Binder design notes: a minibinder against an anaphase-promoting complex subunit

The target is an anaphase-promoting complex subunit from asterids, and the sequence used may be only one domain of it. The complex is a large ubiquitin ligase that helps drive cell division.

Target sequence: MSAYRTAARLFPGCHLPTLYIGMEYMRTHSFKLAEQFFMQAQVVCPSDPLVYNELGVVAYHMKEYKKAVWWFEKTLAHVPSSLSEMWEPTVVNLAHALRKLRRYNEAIIYYEKALALSTRSLSTYAGLAYTYHLQDNFTSAITYYHKALWLKPDDQFCTEMLTLALADECRLGIDPKVETIRSQLFG

The site is built mostly from target helices. One end offers a greasy surface around the target's Leu10, Phe11, Leu19, Tyr20 and Met23. Further along lie acidic Glu54 and Glu85, basic Arg99 and Lys100, and a stretch with Ser121, Ser123 and Phe157. The binder is a 69-residue minibinder with two helices, the first carrying much of the contact.

Starting binder sequence: GSGESLDEIIERQWKPYSDRKVEIYRKLVDLQAQFKALDPGAPDYEERKREILRRAQEQHEKFAKLRYQ

A model of the two together, with the target as the first chain:
């Protein structure tokens, strides 16, 4: 009896092969197919936060950021603690999706929560810096672009954005070259 | 901007993390098949069962420690 309960805990239902197939489609950028298999896995094992997380990621790839936020929030609601280090990648992904929705203050909160769990994510520092930059908080943007460049010194995006943020801090918007670059990067 | 966008940084970080998750899930699927194939009448059934469950627990612990690099 205890072996069957242990097996059910470690091997919950039959959704693992379906989840695996969805992951393979995601690797090949077949995001619509990946979503279909993840939805099928959800039907087989409702309330599995791993399936919710993958649905969030595929929604992000399809640029459906409101849906991505919904799935990432559902993931974190179904784990014992939203601050668990295991779920740091989900916290980062939620921040990315919130930034895409221009919900900058919320994105910053989640980027900072992710940094409390791990300091080794380039995308976290770059995302946080870019979000502060979009809010015209140039001092904070510069700080986090530098931290991103500490992790990857040859990162071209953070190098260019650091240059722009330094110029923005010293002078506001008069240099035609800076204004042109800014327009191309921020759109 | 001329090289790599922020989204490209995010996707580059996602790929190795996603690859490691796929490997964990593949091993769990294989272990589940091995568990279902066990013969309860075999003399080493309990030992083999404990080993399969131990390896499955190891994969869950690997997943719990996954981080972006």

Structures and outcomes here are computed, not measured: a structure prediction model scores each interface, and each effect on binding is read from that. Every design below changes the best design so far.

1. The mutation is serine in place of Ile9, on the binder's first helix. Ile9 packs against the target's Leu122, Ser123 and Phe157. Per the model, the change probably enhances recognition of the target, a plain gain, and it is carried forward. Ser9 makes only slight contact with the target's Asp155 and Phe157, so added contacts do not explain the result. A small polar side chain may simply suit the polar surroundings of Ser123 and Asp155 better.

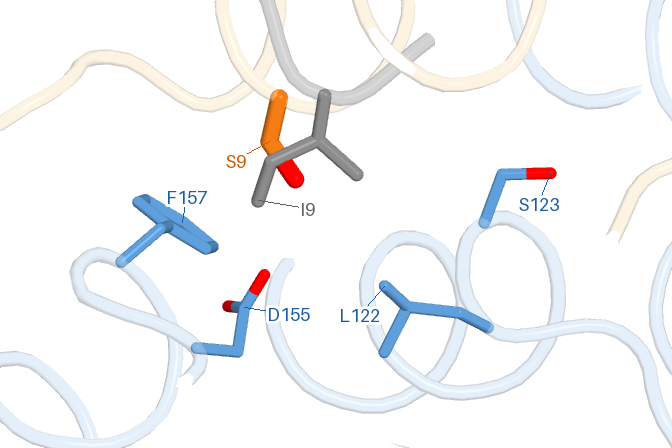
Serine (orange) in place of the binder's Ile9 (gray), with the target's Leu122, Ser123, Asp155 and Phe157 in blue. Dashes in these pictures mark polar contacts in a single prediction; the text follows the consensus of the predictions, so the two can differ.

2. The mutation is isoleucine in place of Lys49, on the second helix, where the lysine only grazes the target's Ala3. Binding of this variant is predicted to be far weaker than that of the best design so far, which stays as it was. The model finds no reliable placement for the variant on the target. So light a contact does not explain so large a loss.

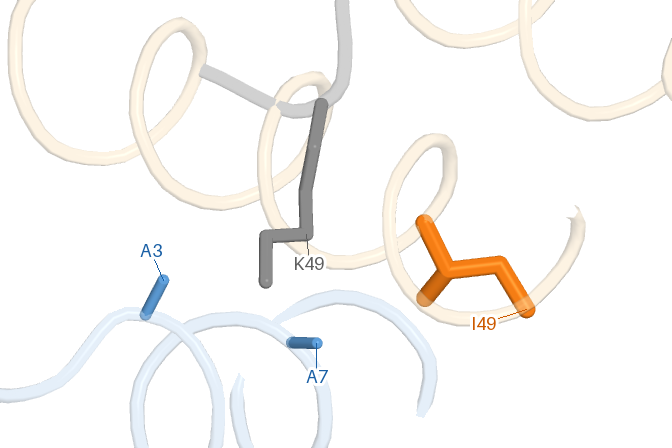
Isoleucine in place of the binder's Lys49, laid onto the earlier design's pose, near the target's Ala3 and Ala7.

3. The mutation is leucine in place of Asp7, near the start of the first helix. Asp7 forms a salt bridge with the target's Lys100. With leucine in place, the binder appears to underperform the best design so far by a wide margin, and the mutation is dropped. No trustworthy pose emerges. Leucine has no charge to offer Lys100, which probably matters here.

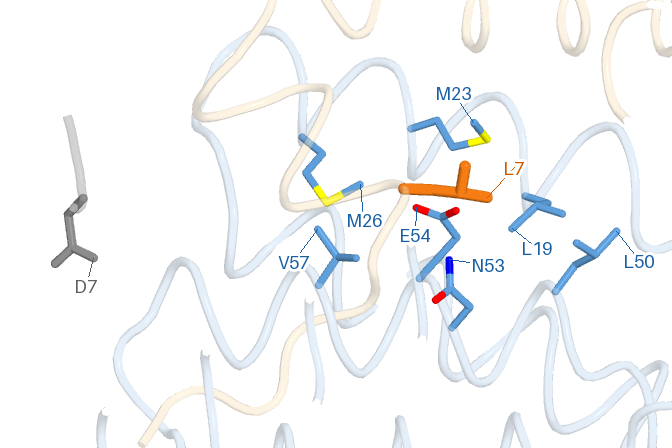
Leucine in place of the binder's Asp7, laid onto the earlier design's pose, with the target's Leu19, Met23, Met26, Leu50, Asn53, Glu54 and Val57.

4. The mutation is methionine in place of Arg67, in the loop after the second helix. Arg67 packs on the target's Glu85, forms a salt bridge with it and hydrogen-bonds to its backbone. Per the model, the change probably impairs recognition of the target severely, so the best design so far is kept. The variant's pose cannot be relied on. Methionine is long enough to reach out but has no positive charge for Glu85, a likely reason for the loss.

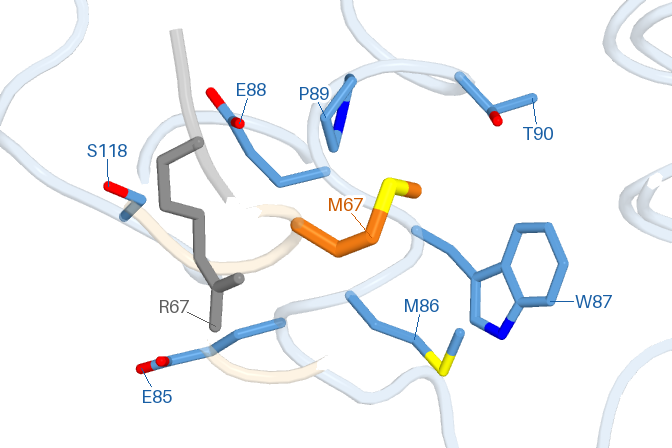
Methionine in place of the binder's Arg67, laid onto the earlier design's pose, with the target's Glu85, Met86, Trp87, Glu88, Pro89, Thr90 and Ser118.

5. The mutation is aspartate in place of Gly3, in the opening loop, where the glycine brushes the target's Glu160. Binding of this variant is predicted to be far weaker than that of the best design so far, which is retained. Yet Asp3 gains salt bridges with the target's Arg99 and Lys100, packs on Lys100 and Tyr130, and makes a hydrogen bond to Tyr130 through its own backbone. Elsewhere, binder Val22 loses its packing on the target's Tyr20, and binder Tyr68 its packing on Val92. The new contacts look favorable, so they do not account for the result.

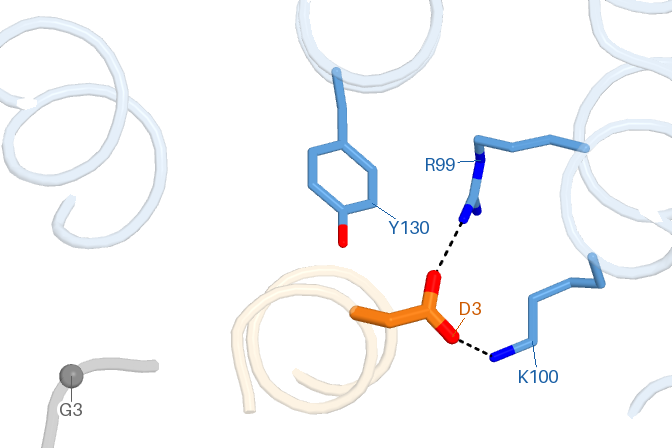
Aspartate in place of the binder's Gly3, with the old binder laid onto the new pose, near the target's Arg99, Lys100 and Tyr130.

6. The mutation is aspartate in place of Val22, on the first helix. Val22 packs among the target's Tyr20, Met23, Glu24 and Arg27. With aspartate in place, the binder appears to fall far behind the best design so far, which does not change. Its pose is not dependable. A charged side chain is probably a poor substitute for a greasy one beside Tyr20 and Met23, and it also sits near the like charge of Glu24.

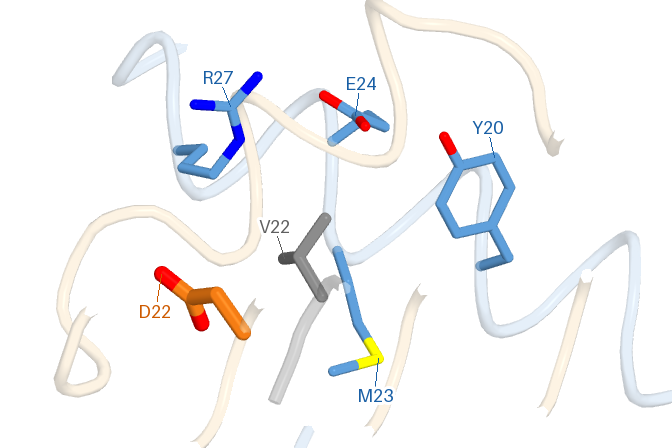
Aspartate in place of the binder's Val22, laid onto the earlier design's pose, with the target's Tyr20, Met23, Glu24 and Arg27.

7. The mutation is histidine in place of Lys21, on the first helix. Lys21 packs on the target's Met23 and forms a salt bridge with Glu54. Per the model, the change probably impairs recognition of the target by a large measure, and it is not kept. The model gives no pose worth trusting. Histidine is shorter and mostly uncharged at neutral pH, so it is likely a weaker partner for Glu54.

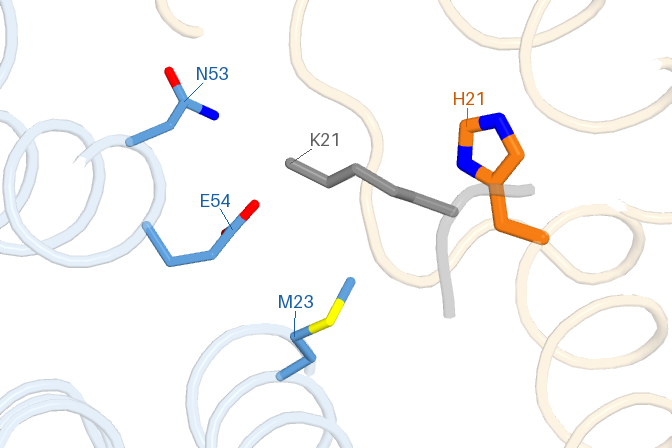
Histidine in place of the binder's Lys21, laid onto the earlier design's pose, near the target's Met23, Asn53 and Glu54.

8. The mutation is leucine in place of Phe63, on the second helix. Phe63 packs on the target's Leu50 and Met86. Binding of this variant is predicted to be stronger than that of the best design so far, a plain improvement, and leucine is carried forward. Leu63 holds no lasting contact with the target, so the contacts do not explain the gain.

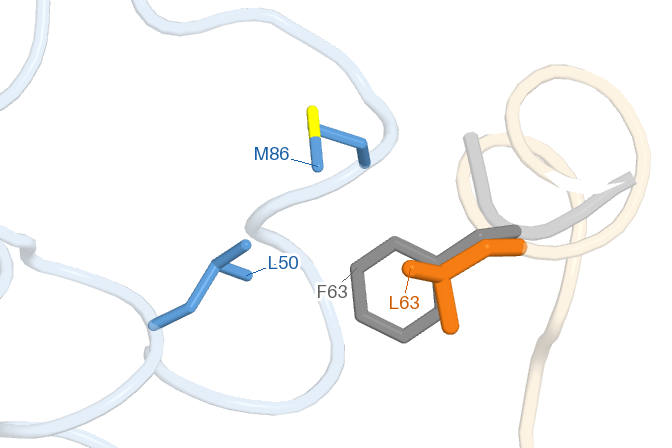
Leucine in place of the binder's Phe63, near the target's Leu50 and Met86.

9. The mutation is arginine in place of Tyr68, in the final loop. Tyr68 packs on the target's Pro89, Val92 and Asn93 and hydrogen-bonds to Asn93. With arginine in place, the binder appears to underperform the best design so far heavily, and the tyrosine stays. Arg68 forms a salt bridge with the target's Glu85, while binder Arg67 loses its packing on Glu85 and moves to Met86. Binder Tyr17 also loses Pro89. The new arginine probably competes for an acid already in use, at the cost of the aromatic contact.

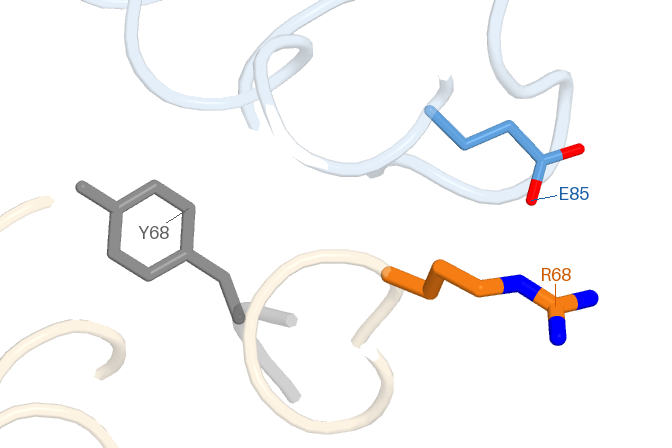
Arginine in place of the binder's Tyr68, with the old binder laid onto the new pose, near the target's Glu85.

10. The mutation is aspartate in place of Ser2, in the opening loop, where the serine hydrogen-bonds to the target's Glu160. Per the model, the change probably leaves recognition of the target intact, at about the same level; the best design so far is not replaced. Asp2 loses that bond and only skims the target's Tyr130, Phe157 and Met161. Like charges make an aspartate an unlikely partner for Glu160, but the lost bond seems to count for little.

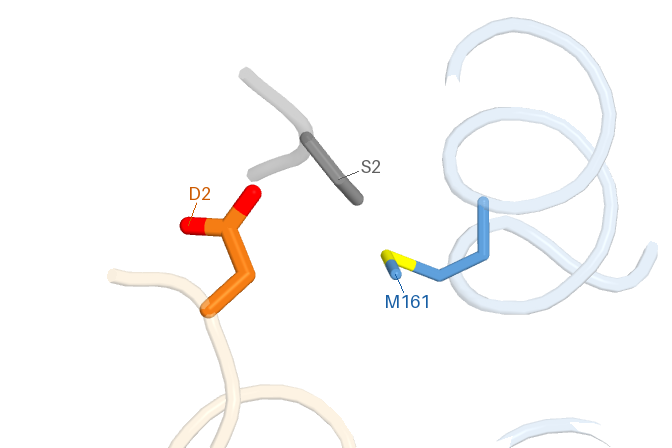
Aspartate in place of the binder's Ser2, with the old binder laid onto the new pose, near the target's Met161.

11. The mutation is phenylalanine in place of Tyr68, which packs on the target's Pro89, Val92 and Asn93 and hydrogen-bonds to Asn93. Binding of this variant is predicted to be much weaker than that of the best design so far, which stands. Phe68 packs on the target's Tyr60 and Asn93, and binder Arg67 loses its packing on Glu85 and Glu88. Phenylalanine keeps the ring but lacks the hydroxyl, so the missing hydrogen bond is a likely part of the loss.

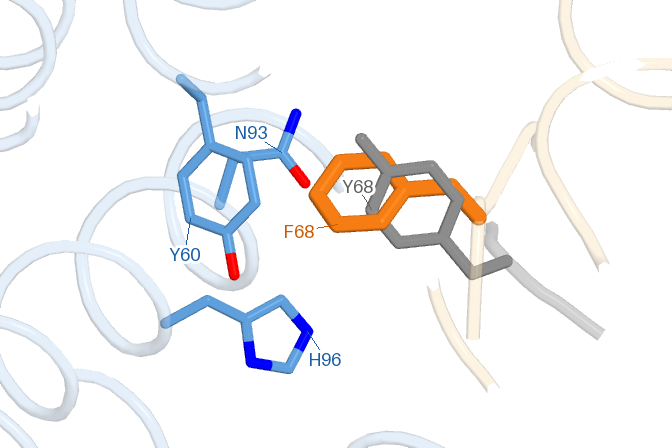
Phenylalanine in place of the binder's Tyr68, with the old binder laid onto the new pose, near the target's Tyr60, Asn93 and His96.

12. The mutation is arginine in place of Gly1, at the binder's first residue, which has no lasting contact with the target. With arginine in place, the binder appears to match the best design so far, and the glycine is kept. Arg1 finds no steady partner either. Binder Phe35 loses packing on the target's Ala7, and binder Leu53 on Leu10, without visible cost. This end probably lies too far from the target to matter much.

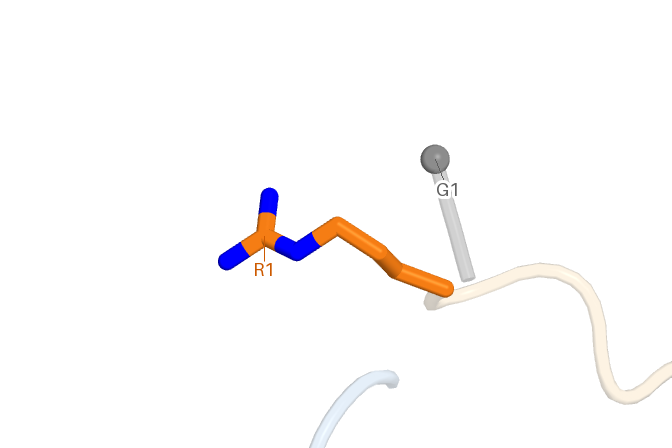
Arginine in place of the binder's Gly1, with the old binder laid onto the new pose and no target residue close enough to be drawn.

13. The mutation is methionine in place of Leu6, at the start of the first helix. Leu6 packs on the target's Arg99, Ala126, Tyr130 and Phe157. Per the model, the change probably impairs recognition of the target strongly, so leucine remains. Met6 keeps all those contacts except Arg99, while binder Tyr17 loses Pro89 and binder Arg67 its hydrogen bond to the backbone of Glu85. Methionine's greater flexibility may contribute, but the contacts explain the size of the drop only in part.

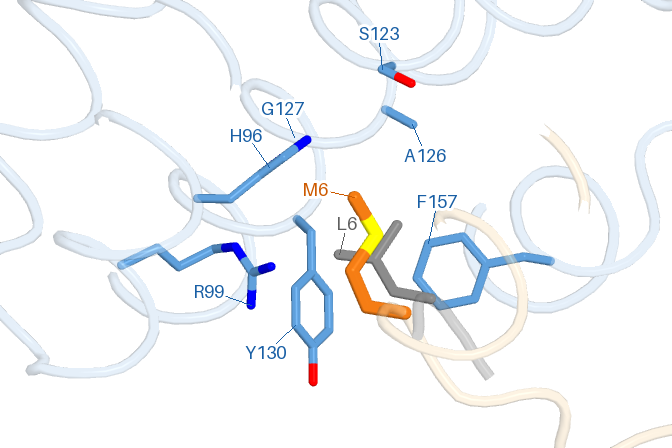
Methionine in place of the binder's Leu6, with the target's His96, Arg99, Ser123, Ala126, Gly127, Tyr130 and Phe157.

14. The mutation is glutamate in place of Gln13, on the first helix, where the glutamine packs on the target's Leu122. Binding of this variant is predicted to be stronger than that of the best design so far, a plain gain, and glutamate is carried forward. Glu13 hydrogen-bonds to the side chains of the target's Ser121 and Ser123 and to the backbone of Leu122 and Ser123. A charged carboxylate probably suits this polar stretch well, outweighing the loss of binder Trp14's hydrogen bond to Asn93.

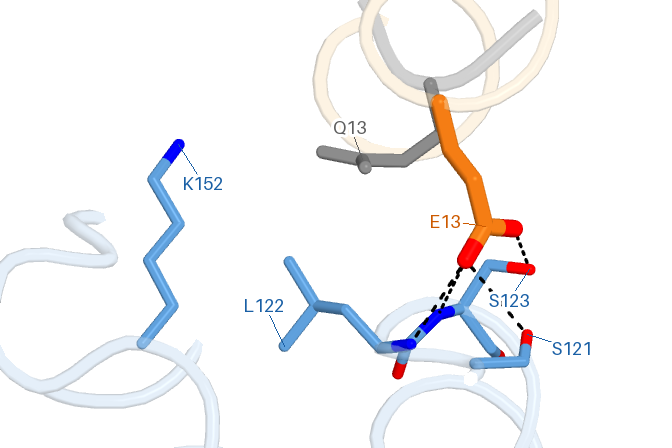
Glutamate in place of the binder's Gln13, near the target's Ser121, Leu122, Ser123 and Lys152.

15. The mutation is tyrosine in place of Gln69, the binder's last residue, which lightly touches the target's Arg120. With tyrosine in place, the binder appears to underperform the best design so far by a wide margin, and the glutamine stays. Tyr69 packs on the target's Pro89, while binder Tyr17 loses its own packing there. The bulky new ring may displace Tyr17 from Pro89, though that alone hardly explains so large a loss.

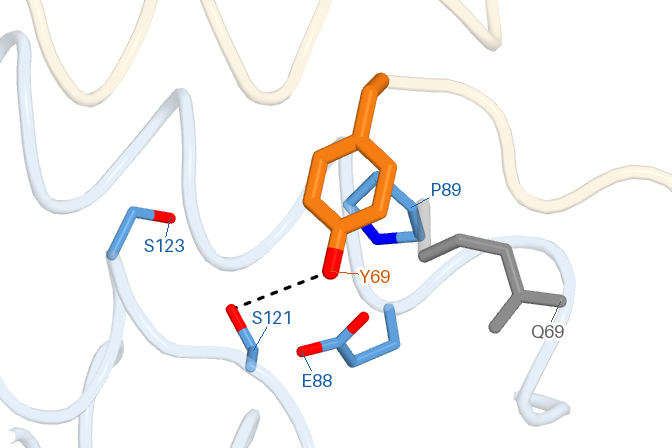
Tyrosine in place of the binder's Gln69, with the old binder laid onto the new pose, near the target's Glu88, Pro89, Ser121 and Ser123.

16. The mutation is asparagine in place of Arg67, which packs on the target's Glu85 and forms a salt bridge with it. Per the model, the change probably impairs recognition of the target badly, and the best design so far is unchanged. The variant settles into no convincing pose. Asparagine is shorter and neutral, so it cannot replace the arginine's charge opposite Glu85.

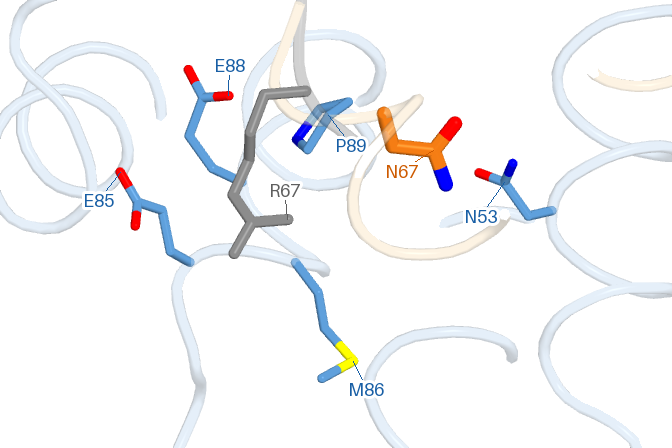
Asparagine in place of the binder's Arg67, near the target's Asn53, Glu85, Met86, Glu88 and Pro89.

17. The mutation is tyrosine in place of Ser18, on the first helix, where the serine makes slight contact with the target's Arg27. Binding of this variant is predicted to be stronger than that of the best design so far, again a plain gain, and tyrosine is carried forward. Tyr18 packs on the target's Met23, Met26, Arg27 and Glu54 and hydrogen-bonds to Glu54. Its large ring probably covers surface that serine is too small to reach.

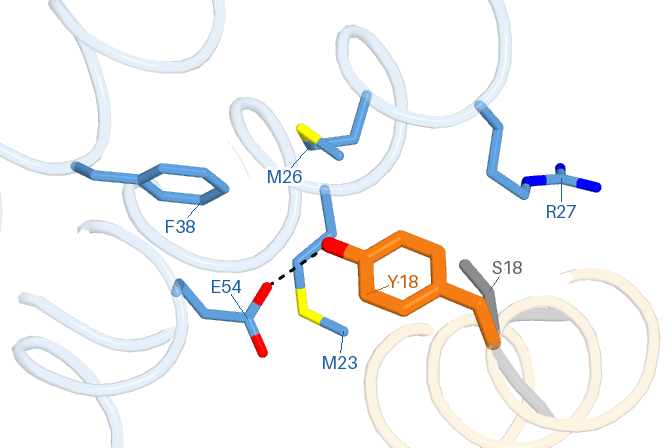
Tyrosine in place of the binder's Ser18, with the target's Met23, Met26, Arg27, Phe38 and Glu54.

18. The mutation is asparagine in place of Lys21, which packs on the target's Met23 and forms a salt bridge with Glu54. With asparagine in place, the binder appears to fall far short of the best design so far, and the lysine stays. Asn21 keeps no lasting contact, and the whole pose shifts. Binder Glu11 loses its hydrogen bond to the target's His61, and binder Glu13 its bond to Ser121. Losing the positive charge opposite Glu54 is a likely cause.

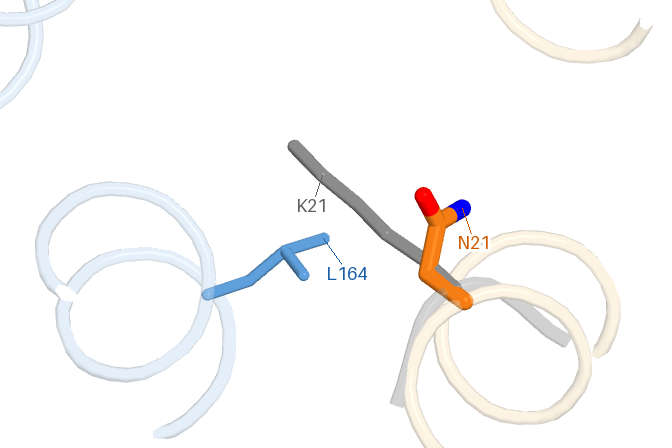
Asparagine in place of the binder's Lys21, with the old binder laid onto the new pose, near the target's Leu164.

The overall best is the design from paragraph 17. It carries Ser9, Glu13, Tyr18 and Leu63, and is predicted to bind far better than the starting binder.

Final binder sequence: GSGESLDESIEREWKPYYDRKVEIYRKLVDLQAQFKALDPGAPDYEERKREILRRAQEQHEKLAKLRYQ

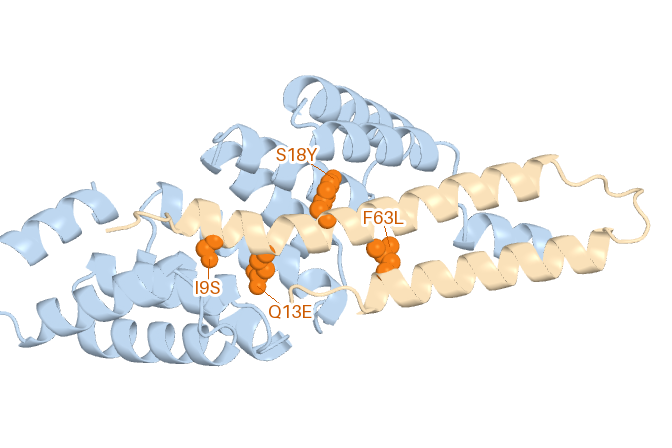
The whole final complex, with the target in pale blue, the binder in pale orange and the side chains that differ from the start as orange spheres.

What this target wants from a binder, as far as the predictions go, is charge placed opposite charge. They favor a lysine at binder position 21 facing the target's Glu54, where histidine and asparagine both fare far worse, and an arginine at 67 facing Glu85, where methionine and asparagine both fail. They also favor an aspartate at 7 facing Lys100, though only leucine is tried against it. Position 68 calls for a tyrosine, ring and hydroxyl together, beside Pro89 and Asn93: phenylalanine and arginine each lose heavily. Positions 6 and 22 favor the greasy leucine and valine they already have.

Gains come from a glutamate at 13 near Ser121 and Ser123, and from a large aromatic at 18 over Met23, Met26 and Glu54. Serine at 9 and leucine at 63 also help, though their contacts do not show why. Things to avoid are an acid at 22, a second arginine competing for Glu85, and the assumption that a lightly touching residue is free to change: the mutations at 3, 49 and 69 are all predicted to be costly. Positions 1 and 2 tolerate the single change tried at each.